# Designing an antibody Fv against an ANTAR domain-containing protein

The target is an ANTAR domain-containing protein from Arthrobacter: MRGSIMETYPFVDAGMWELKYQELLLRFEQERAKVGQLYEALASRDVIGQAKGVLMERHRLDADSAFQLLMLASSRTNLKLHEVARKLVTTGVLVAPEP

The starting antibody, numbered sequentially along each chain, is: VH: DVQLQESGPSLVKPSQTLSLTCSVTGDSITDWHWSWIRKFPGNRLEYMGYVYVGYPPGYNPSLKSRISITRDTSKNQYYLDLNSVTTEDTATYYCANGSGIYWGQGTLVTVSA VL: DIVLTQSPATLSVTPGNSVSLSCRASQSISSYLHWYQQKSHESPRLLIKAASTRESGIPSRFSGSGSGTDFTLSINSVETEDFGMYFCQQFVSPYWTFGGGTKLEIK

Backbone model:
């Protein structure tokens, strides 16, 4: 805990530093939120990529067609896309709605 | 619970771009594919397209040259841009999740001079 | 494109009576059909998924049947809150198509 502009730059008004500090803190929290969302997106894309690879190999599909199969399974079962992908990767079964 | 809400202008002039926002609360937009649907006067529904974060969007072929669906994960929003509108684009526009369980309330957009 | 044809276009019914709404597909869609209700100035509400499965929270007076090309939504003992539009939707394709709708109105 050190290095505040108020402590190291006496020519800077304390009220001005406080306003600048609060602005920076707000921007930092906004960027932290963006980074967290990006990591969640990367984890989801990883398992979806694995599932696409499984479908591409099993059915001789290109990547776009494999992705569309996952989306259809998601829509048909009301499961999130990453859940459909995870179940395929872990069980080998592409989920389908109950008959 | 997931909630979706459309926002944007209610009146657009012919030849302009219709731009709408869907704000999503209760879940992250990174977890589903997300759709735009419109309802014309006379109760005809038309699927417009979808987006899934990090993948190319999918568009109804009838709109492919005019439509763009984008997103901003930091705001948990996704967007519709429809270029070169005519009066035939007058409709109520809905956003919806990929399973069709959660829909926004809809926003009427009138295209007129 | 998969065309869904709904009939009748309008159905007048006295509350307490039962009705059936039809949706026919231009080609087999297996059981990949949803039914929605939409009241004036409201968003569509999913009633029946995959031809026959009631969505959570939907009253048991609603039921769906059919597969292939012919589908039926049945409403036993219609209540006043049931009046409005009903749409079928196919999800065989990632690009949904919808029926033209059936308007359920009070007789």
């Amino acid at each position: 805990m050190r290095g505040s502009i108020m402590e190291t730059y006496p020519f800077v008004d304390a009220g001005m530093w406080e306003l600048k500090y609060q602005e920076l803190l707000l921007r930092f929290e906004q960027e932290r939120a963006k980074v967290g969302q990006l990591y969640e997106a990367l984890a989801s894309r990883d398992v979806i990529g694995q599932a696409k690879g499984v479908l591409m190999e099993r059915h001789r599909l290109d990547a776009d067609s494999a992705f569309q199969l996952l989306m259809l399974a998601s829509s048909r079962t009301n499961l999130k896309l990453h859940e459909v992908a995870r179940k395929l990767v872990t069980t080998g079964v592409l989920v389908a709605p109950e008959p | 619970d997931v909630q979706l809400q459309e926002s944007g202008p209610s009146l657009v002039k012919p030849s302009q771009t219709l731009s709408l926002t869907c704000s999503v609360t209760g879940d992250s937009i990174t977890d589903w594919h997300w759709s735009w649907i419109r309802k014309f006067p006379g109760n005809r529904l038309e699927y417009m397209g979808y987006v899934y974060v990090g993948y190319p969007p999918g568009y109804n072929p009838s709109l492919k040259s005019r439509i763009s669906i984008t997103r901003d994960t930091s705001k948990n929003q996704y967007y519709l841009d429809l270029n070169s509108v005519t009066t035939e684009d007058t409709a109520t526009y809905y956003c919806a999740n990929g399973s069709g369980i959660y829909w926004g309330q809809g926003t009427l957009v009138t295209v007129s001079a | 494109d998969i065309v869904l044809t709904q009939s009748p276009a309008t159905l007048s019914v006295t509350p307490g009576n039962s009705v059936s709404l039809s949706c026919r597909a231009s080609q087999s869609i297996s059981s990949y059909l949803h039914w929605y209700q939409q009241k004036s100035h409201e968003s569509p509400r999913l009633l029946i998924k995959a031809a026959s499965t009631r969505e959570s929270g939907i009253p048991s007076r609603f039921s769906g049947s059919g597969s292939g090309t012919d589908f039926t939504l049945s409403i036993n003992s219609v209540e006043t809150e049931d009046f409005g539009m009903y749409f079928c939707q196919q999800f065989v394709s990632p690009y949904w198509t919808f029926g033209g709708g059936t308007k359920l109105e009070i007789k």

All structures and outcomes here are computed predictions, and real binding may differ.

## Histidine in place of heavy-chain Trp32, aspartate in place of light-chain Tyr32

Q: Should I expect these mutations to boost binding?

A: No, expect a steep decline. Trp32 in CDR-H1 rests against target Asn78, Leu79 and Lys80, and Tyr32 in CDR-L1 against target Arg76. The variant has no reliable pose. Shrinking both aromatic residues may remove too much contact surface.

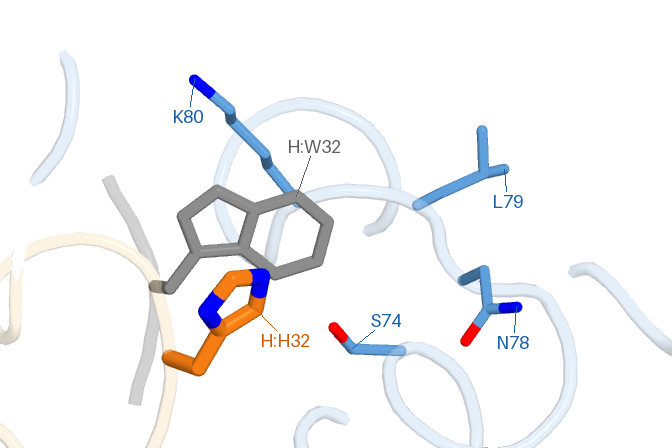
Histidine (orange) in place of heavy-chain Trp32 (gray), with target Asn78, Leu79 and Lys80 (blue). Throughout, dashed lines are the polar contacts of just the one model drawn; the discussion ignores those that don't recur across predictions.

## Asparagine in place of heavy-chain Asp31

Q: Would this variant be a stronger or weaker candidate?

A: Weaker, the prediction suggests. Asp31 in CDR-H1 touches target His82 and forms a salt bridge with target Lys80. Asparagine keeps the size but drops the charge, which may matter in this design, though no dependable pose confirms it.

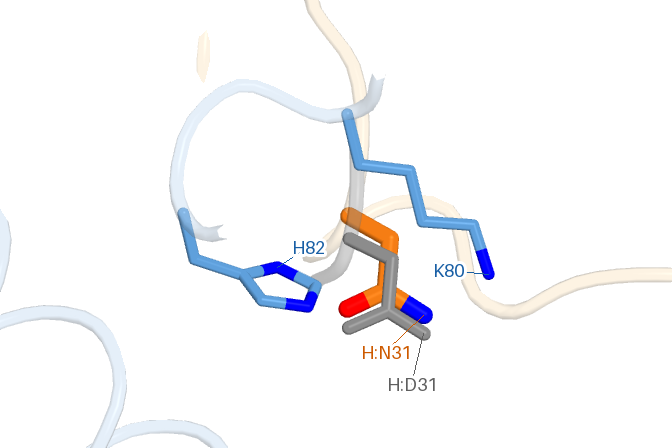
Asparagine in place of heavy-chain Asp31, with target Lys80 and His82.

## Glutamine in place of heavy-chain Asp27, lysine in place of heavy-chain Tyr55

Q: How would you characterise this pair's effect?

A: Very unfavourable: predicted binding suffers badly, and the pose is uncertain. Glutamine cannot keep Asp27's salt bridge from CDR-H1 to target Lys80. Tyr55 in CDR-H2 lies against target Arg45 and Phe67, where lysine could meet charge repulsion. Either could be responsible.

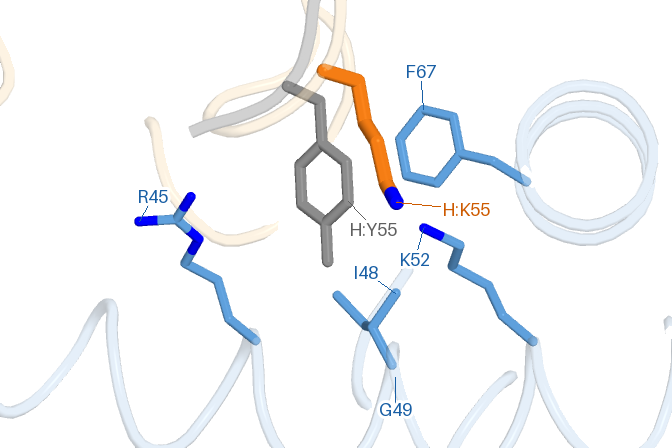
Lysine in place of heavy-chain Tyr55, overlaid on the earlier pose, with target Arg45 and Phe67.

## Phenylalanine in place of heavy-chain Tyr55, tyrosine in place of light-chain Ser93

Q: Do these mutations reduce binding?

A: Yes, sharply, in the model, which finds no convincing pose. Phenylalanine retains the ring that meets target Arg45 and Phe67 but lacks the hydroxyl. Ser93 in CDR-L3 only grazes target Leu72, and tyrosine may be too bulky there.

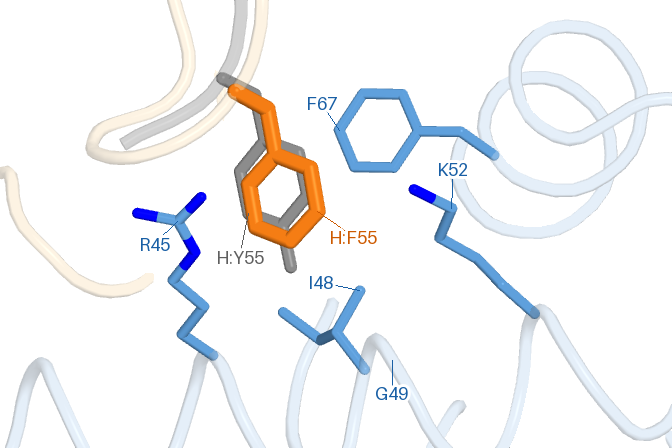
Phenylalanine in place of heavy-chain Tyr55, with target Arg45 and Phe67.

## Isoleucine in place of light-chain Ser93

Q: Should I expect a boost from isoleucine?

A: No, a decline is predicted. A hydrophobic side chain might seem suited to target Leu72, but no trustworthy pose emerges. The position may prefer something small or polar.

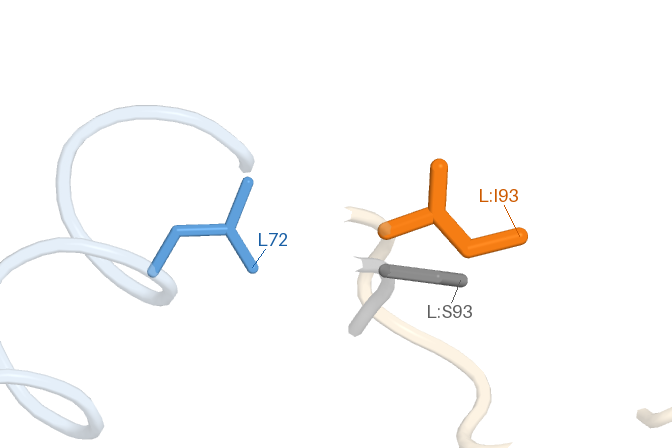
Isoleucine in place of light-chain Ser93, with target Leu72.

## Proline in place of heavy-chain Ile101

Q: Does proline make a stronger or weaker candidate?

A: Weaker, by prediction. Ile101 in CDR-H3 leans on target Asn78. Proline restricts the backbone and could distort this short loop, although the variant's placement is too uncertain to tell.

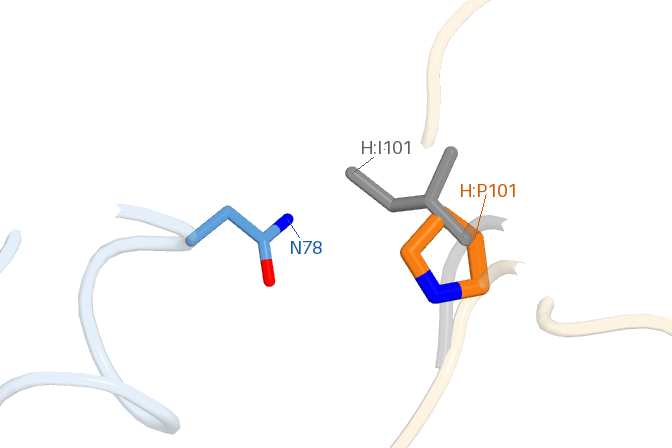
Proline in place of heavy-chain Ile101, with target Asn78.

## Asparagine in place of heavy-chain Ser99, phenylalanine in place of light-chain Tyr32

Q: What effect does this pair have?

A: An unfavourable one: modelled binding suffers, with no settled pose. Ser99 in CDR-H3 hydrogen-bonds to target Asn78, a fit that the longer asparagine may upset. Phenylalanine also removes a hydroxyl near target Arg76, so the cause is unclear.

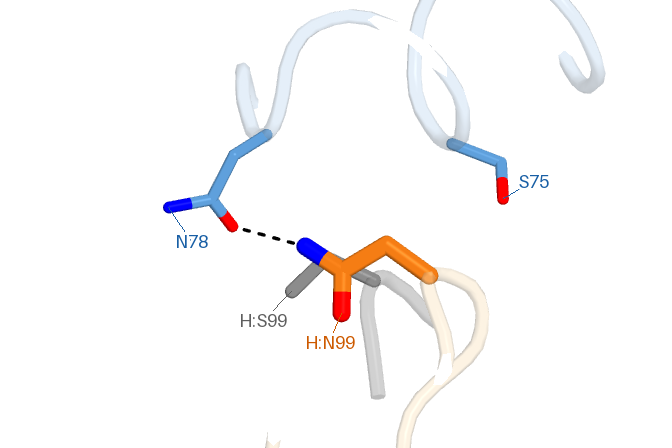
Asparagine in place of heavy-chain Ser99, with target Ser75 and Asn78.

## Histidine in place of heavy-chain Trp32, asparagine in place of light-chain Pro94

Q: Does this combination reduce binding?

A: No, predicted binding roughly holds. His32 keeps target Lys80 but loses Asn78 and Leu79. In CDR-L3, Pro94 touches target Gln68 and Leu72, whereas Asn94 hydrogen-bonds to Gln68 and touches Met71 and Leu72. Gains may offset losses, and the starting design remains the current lead.

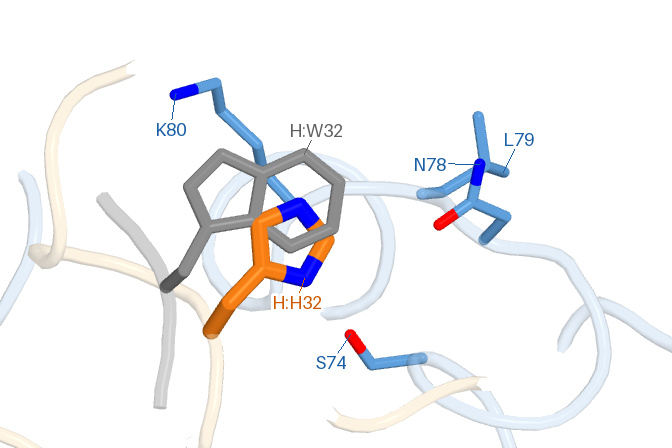
Histidine in place of heavy-chain Trp32, with target Asn78, Leu79 and Lys80.

## Isoleucine in place of heavy-chain Tyr50, threonine in place of heavy-chain Tyr55

Q: Should I expect these mutations to help?

A: No, expect a large drop in binding. These CDR-H2 tyrosines cover target Met71, Arg45 and Phe67. Shorter, branched side chains probably cannot span that surface, and the variant lacks a credible pose.

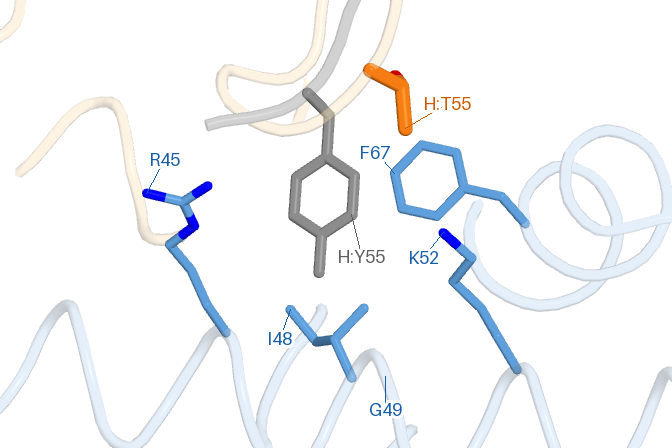
Threonine in place of heavy-chain Tyr55, with target Arg45 and Phe67.

## Phenylalanine in place of heavy-chain Trp32, valine in place of light-chain Pro94

Q: Is this a stronger or weaker candidate?

A: Stronger, the model suggests, and it becomes the current lead. Phe32 keeps target Asn78 and Leu79, trading Lys80 for Ser74. Val94 keeps target Leu72 and trades Gln68 for Met71, a plausible hydrophobic match. Heavy-chain Asp31 also gains a hydrogen bond to target His82's backbone. Neither mutation can take sole credit.

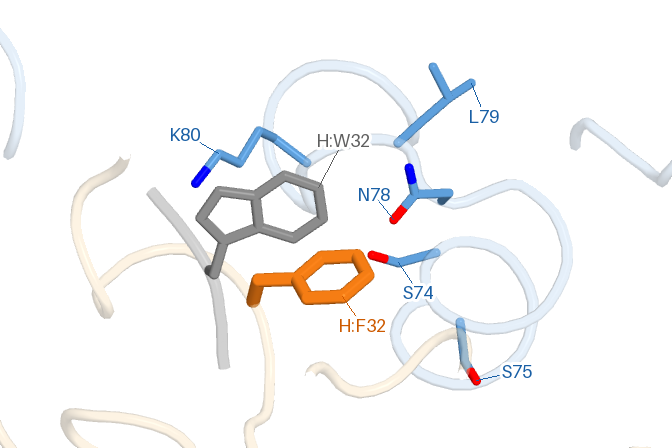
Phenylalanine in place of heavy-chain Trp32, with target Ser74, Asn78 and Leu79.

## Leucine in place of heavy-chain Asp31, glycine in place of light-chain Val92

Q: How would you characterise this variant?

A: Neutral: predicted binding is about the same, and the current lead stays. Leu31 loses aspartate's hydrogen bonds to target Leu81 and His82 but touches Glu40, Lys80 and His82. In CDR-L3, Gly92 preserves the backbone hydrogen bond to target Arg76, while Val94 gains target Gln68. New packing may compensate for the lost bonds.

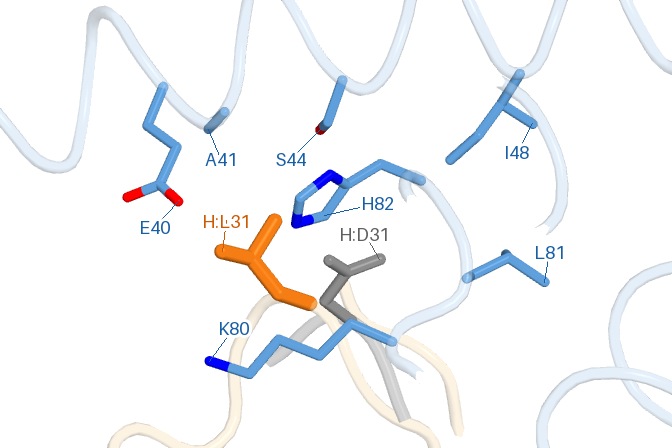
Leucine in place of heavy-chain Asp31, with target Glu40, Lys80 and His82.

## Leucine in place of heavy-chain Tyr52, aspartate in place of light-chain Ser31

Q: Do these mutations weaken binding?

A: No, they are predicted to strengthen it, and both enter the current lead. Leu52 in CDR-H2 keeps tyrosine's contacts with target Phe67 and Leu81 and adds Met71, suggesting a good hydrophobic fit. Heavy-chain Tyr55 picks up target Arg45. Neither serine nor aspartate makes steady contact from CDR-L1 here, though the added charge could still contribute.

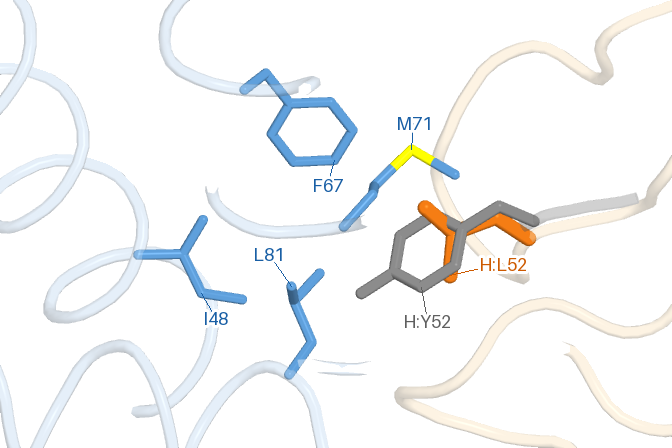
Leucine in place of heavy-chain Tyr52, with target Phe67, Met71 and Leu81.

## Glutamate in place of heavy-chain Asp31, histidine in place of light-chain Tyr32

Q: Should I expect better binding from this pair?

A: No, a decline is likely. Glu31 touches only target Lys80, losing aspartate's hydrogen bonds to Leu81 and His82. His32 swaps packing against target Arg76 for a hydrogen bond. Keeping the negative charge is apparently insufficient, though either mutation may be responsible.

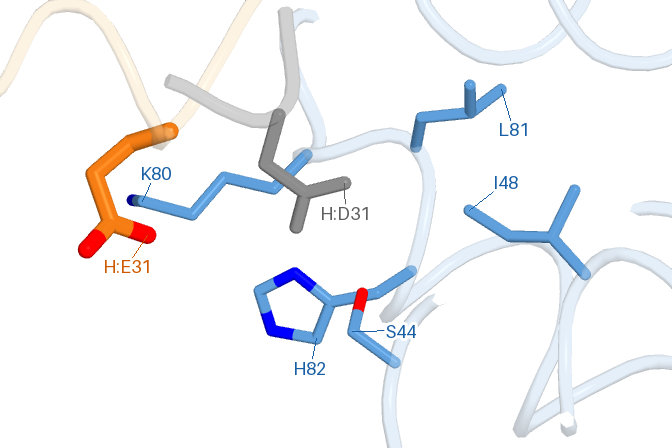
Glutamate in place of heavy-chain Asp31, with target Lys80, Leu81 and His82.

## Threonine in place of light-chain Ser93

Q: Would threonine make a stronger or weaker candidate?

A: Stronger, by prediction, so it joins the current lead. Serine has no steady contact, Thr93 just brushes target Leu72, and light-chain Tyr32 loses its packing on target Arg76. These contacts do not explain the gain. Unlike isoleucine and tyrosine, threonine stays small and polar, which may suit the loop.

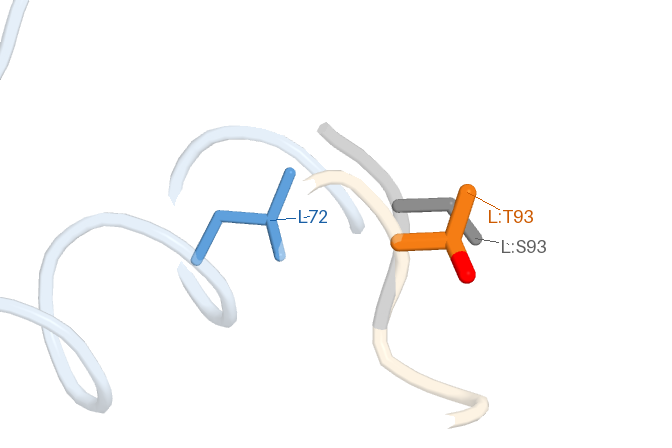
Threonine in place of light-chain Ser93, with target Leu72.

## Arginine in place of heavy-chain His33, phenylalanine in place of light-chain Tyr32

Q: What does this combination do to binding?

A: Predicted binding suffers greatly, and no reliable pose remains. His33 in CDR-H1 sits against target Met71, probably a poor home for a long, charged side chain. Tyr32 only skims target Arg76 and Pro97, but its replacement may contribute too.

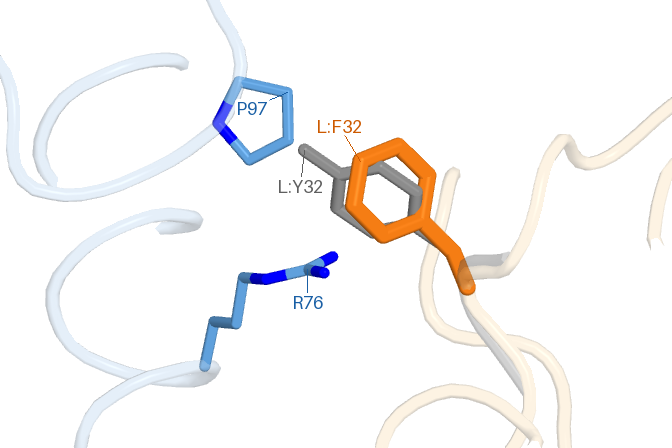
Phenylalanine in place of light-chain Tyr32, overlaid on the earlier pose, with target Arg76 and Pro97.

## The overall best design

The best design carries heavy-chain Phe32 and Leu52 with light-chain Asp31, Thr93 and Val94. Its predicted binding is far better than the starting design's, with moderate confidence in the interface.

Its sequence is: VH: DVQLQESGPSLVKPSQTLSLTCSVTGDSITDFHWSWIRKFPGNRLEYMGYVLVGYPPGYNPSLKSRISITRDTSKNQYYLDLNSVTTEDTATYYCANGSGIYWGQGTLVTVSA VL: DIVLTQSPATLSVTPGNSVSLSCRASQSISDYLHWYQQKSHESPRLLIKAASTRESGIPSRFSGSGSGTDFTLSINSVETEDFGMYFCQQFVTVYWTFGGGTKLEIK

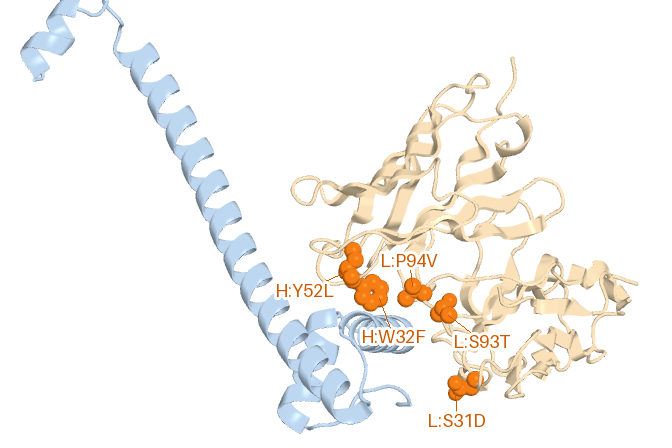
The final complex, with the target pale blue, the binder pale orange and changed side chains as orange spheres.

## What this target wants

The predictions favor hydrophobic cover for target Phe67, Met71 and Leu81, supplied by heavy-chain Leu52 with His33, Tyr50, Tyr55 and light-chain Val94. Heavy-chain Phe32 lies against target Ser74 and Asn78 to Lys80, while a small Ser99 hydrogen-bonds to Asn78.

They also favor aspartates near the target's basic residues. In the final model, heavy-chain Asp27 pairs with Lys80, heavy-chain Asp31 hydrogen-bonds to Ser44, Leu81 and His82, and light-chain Asp31 forms a salt bridge with Arg76, which light-chain Phe91 also touches.

Light-chain position 93 fares best with threonine, and the predictions discourage isoleucine there, proline at heavy-chain 101 and asparagine at heavy-chain 31. Replacing heavy-chain Tyr55 or light-chain Tyr32, or putting arginine beside target Met71, also looks risky, although that evidence comes only from paired mutations.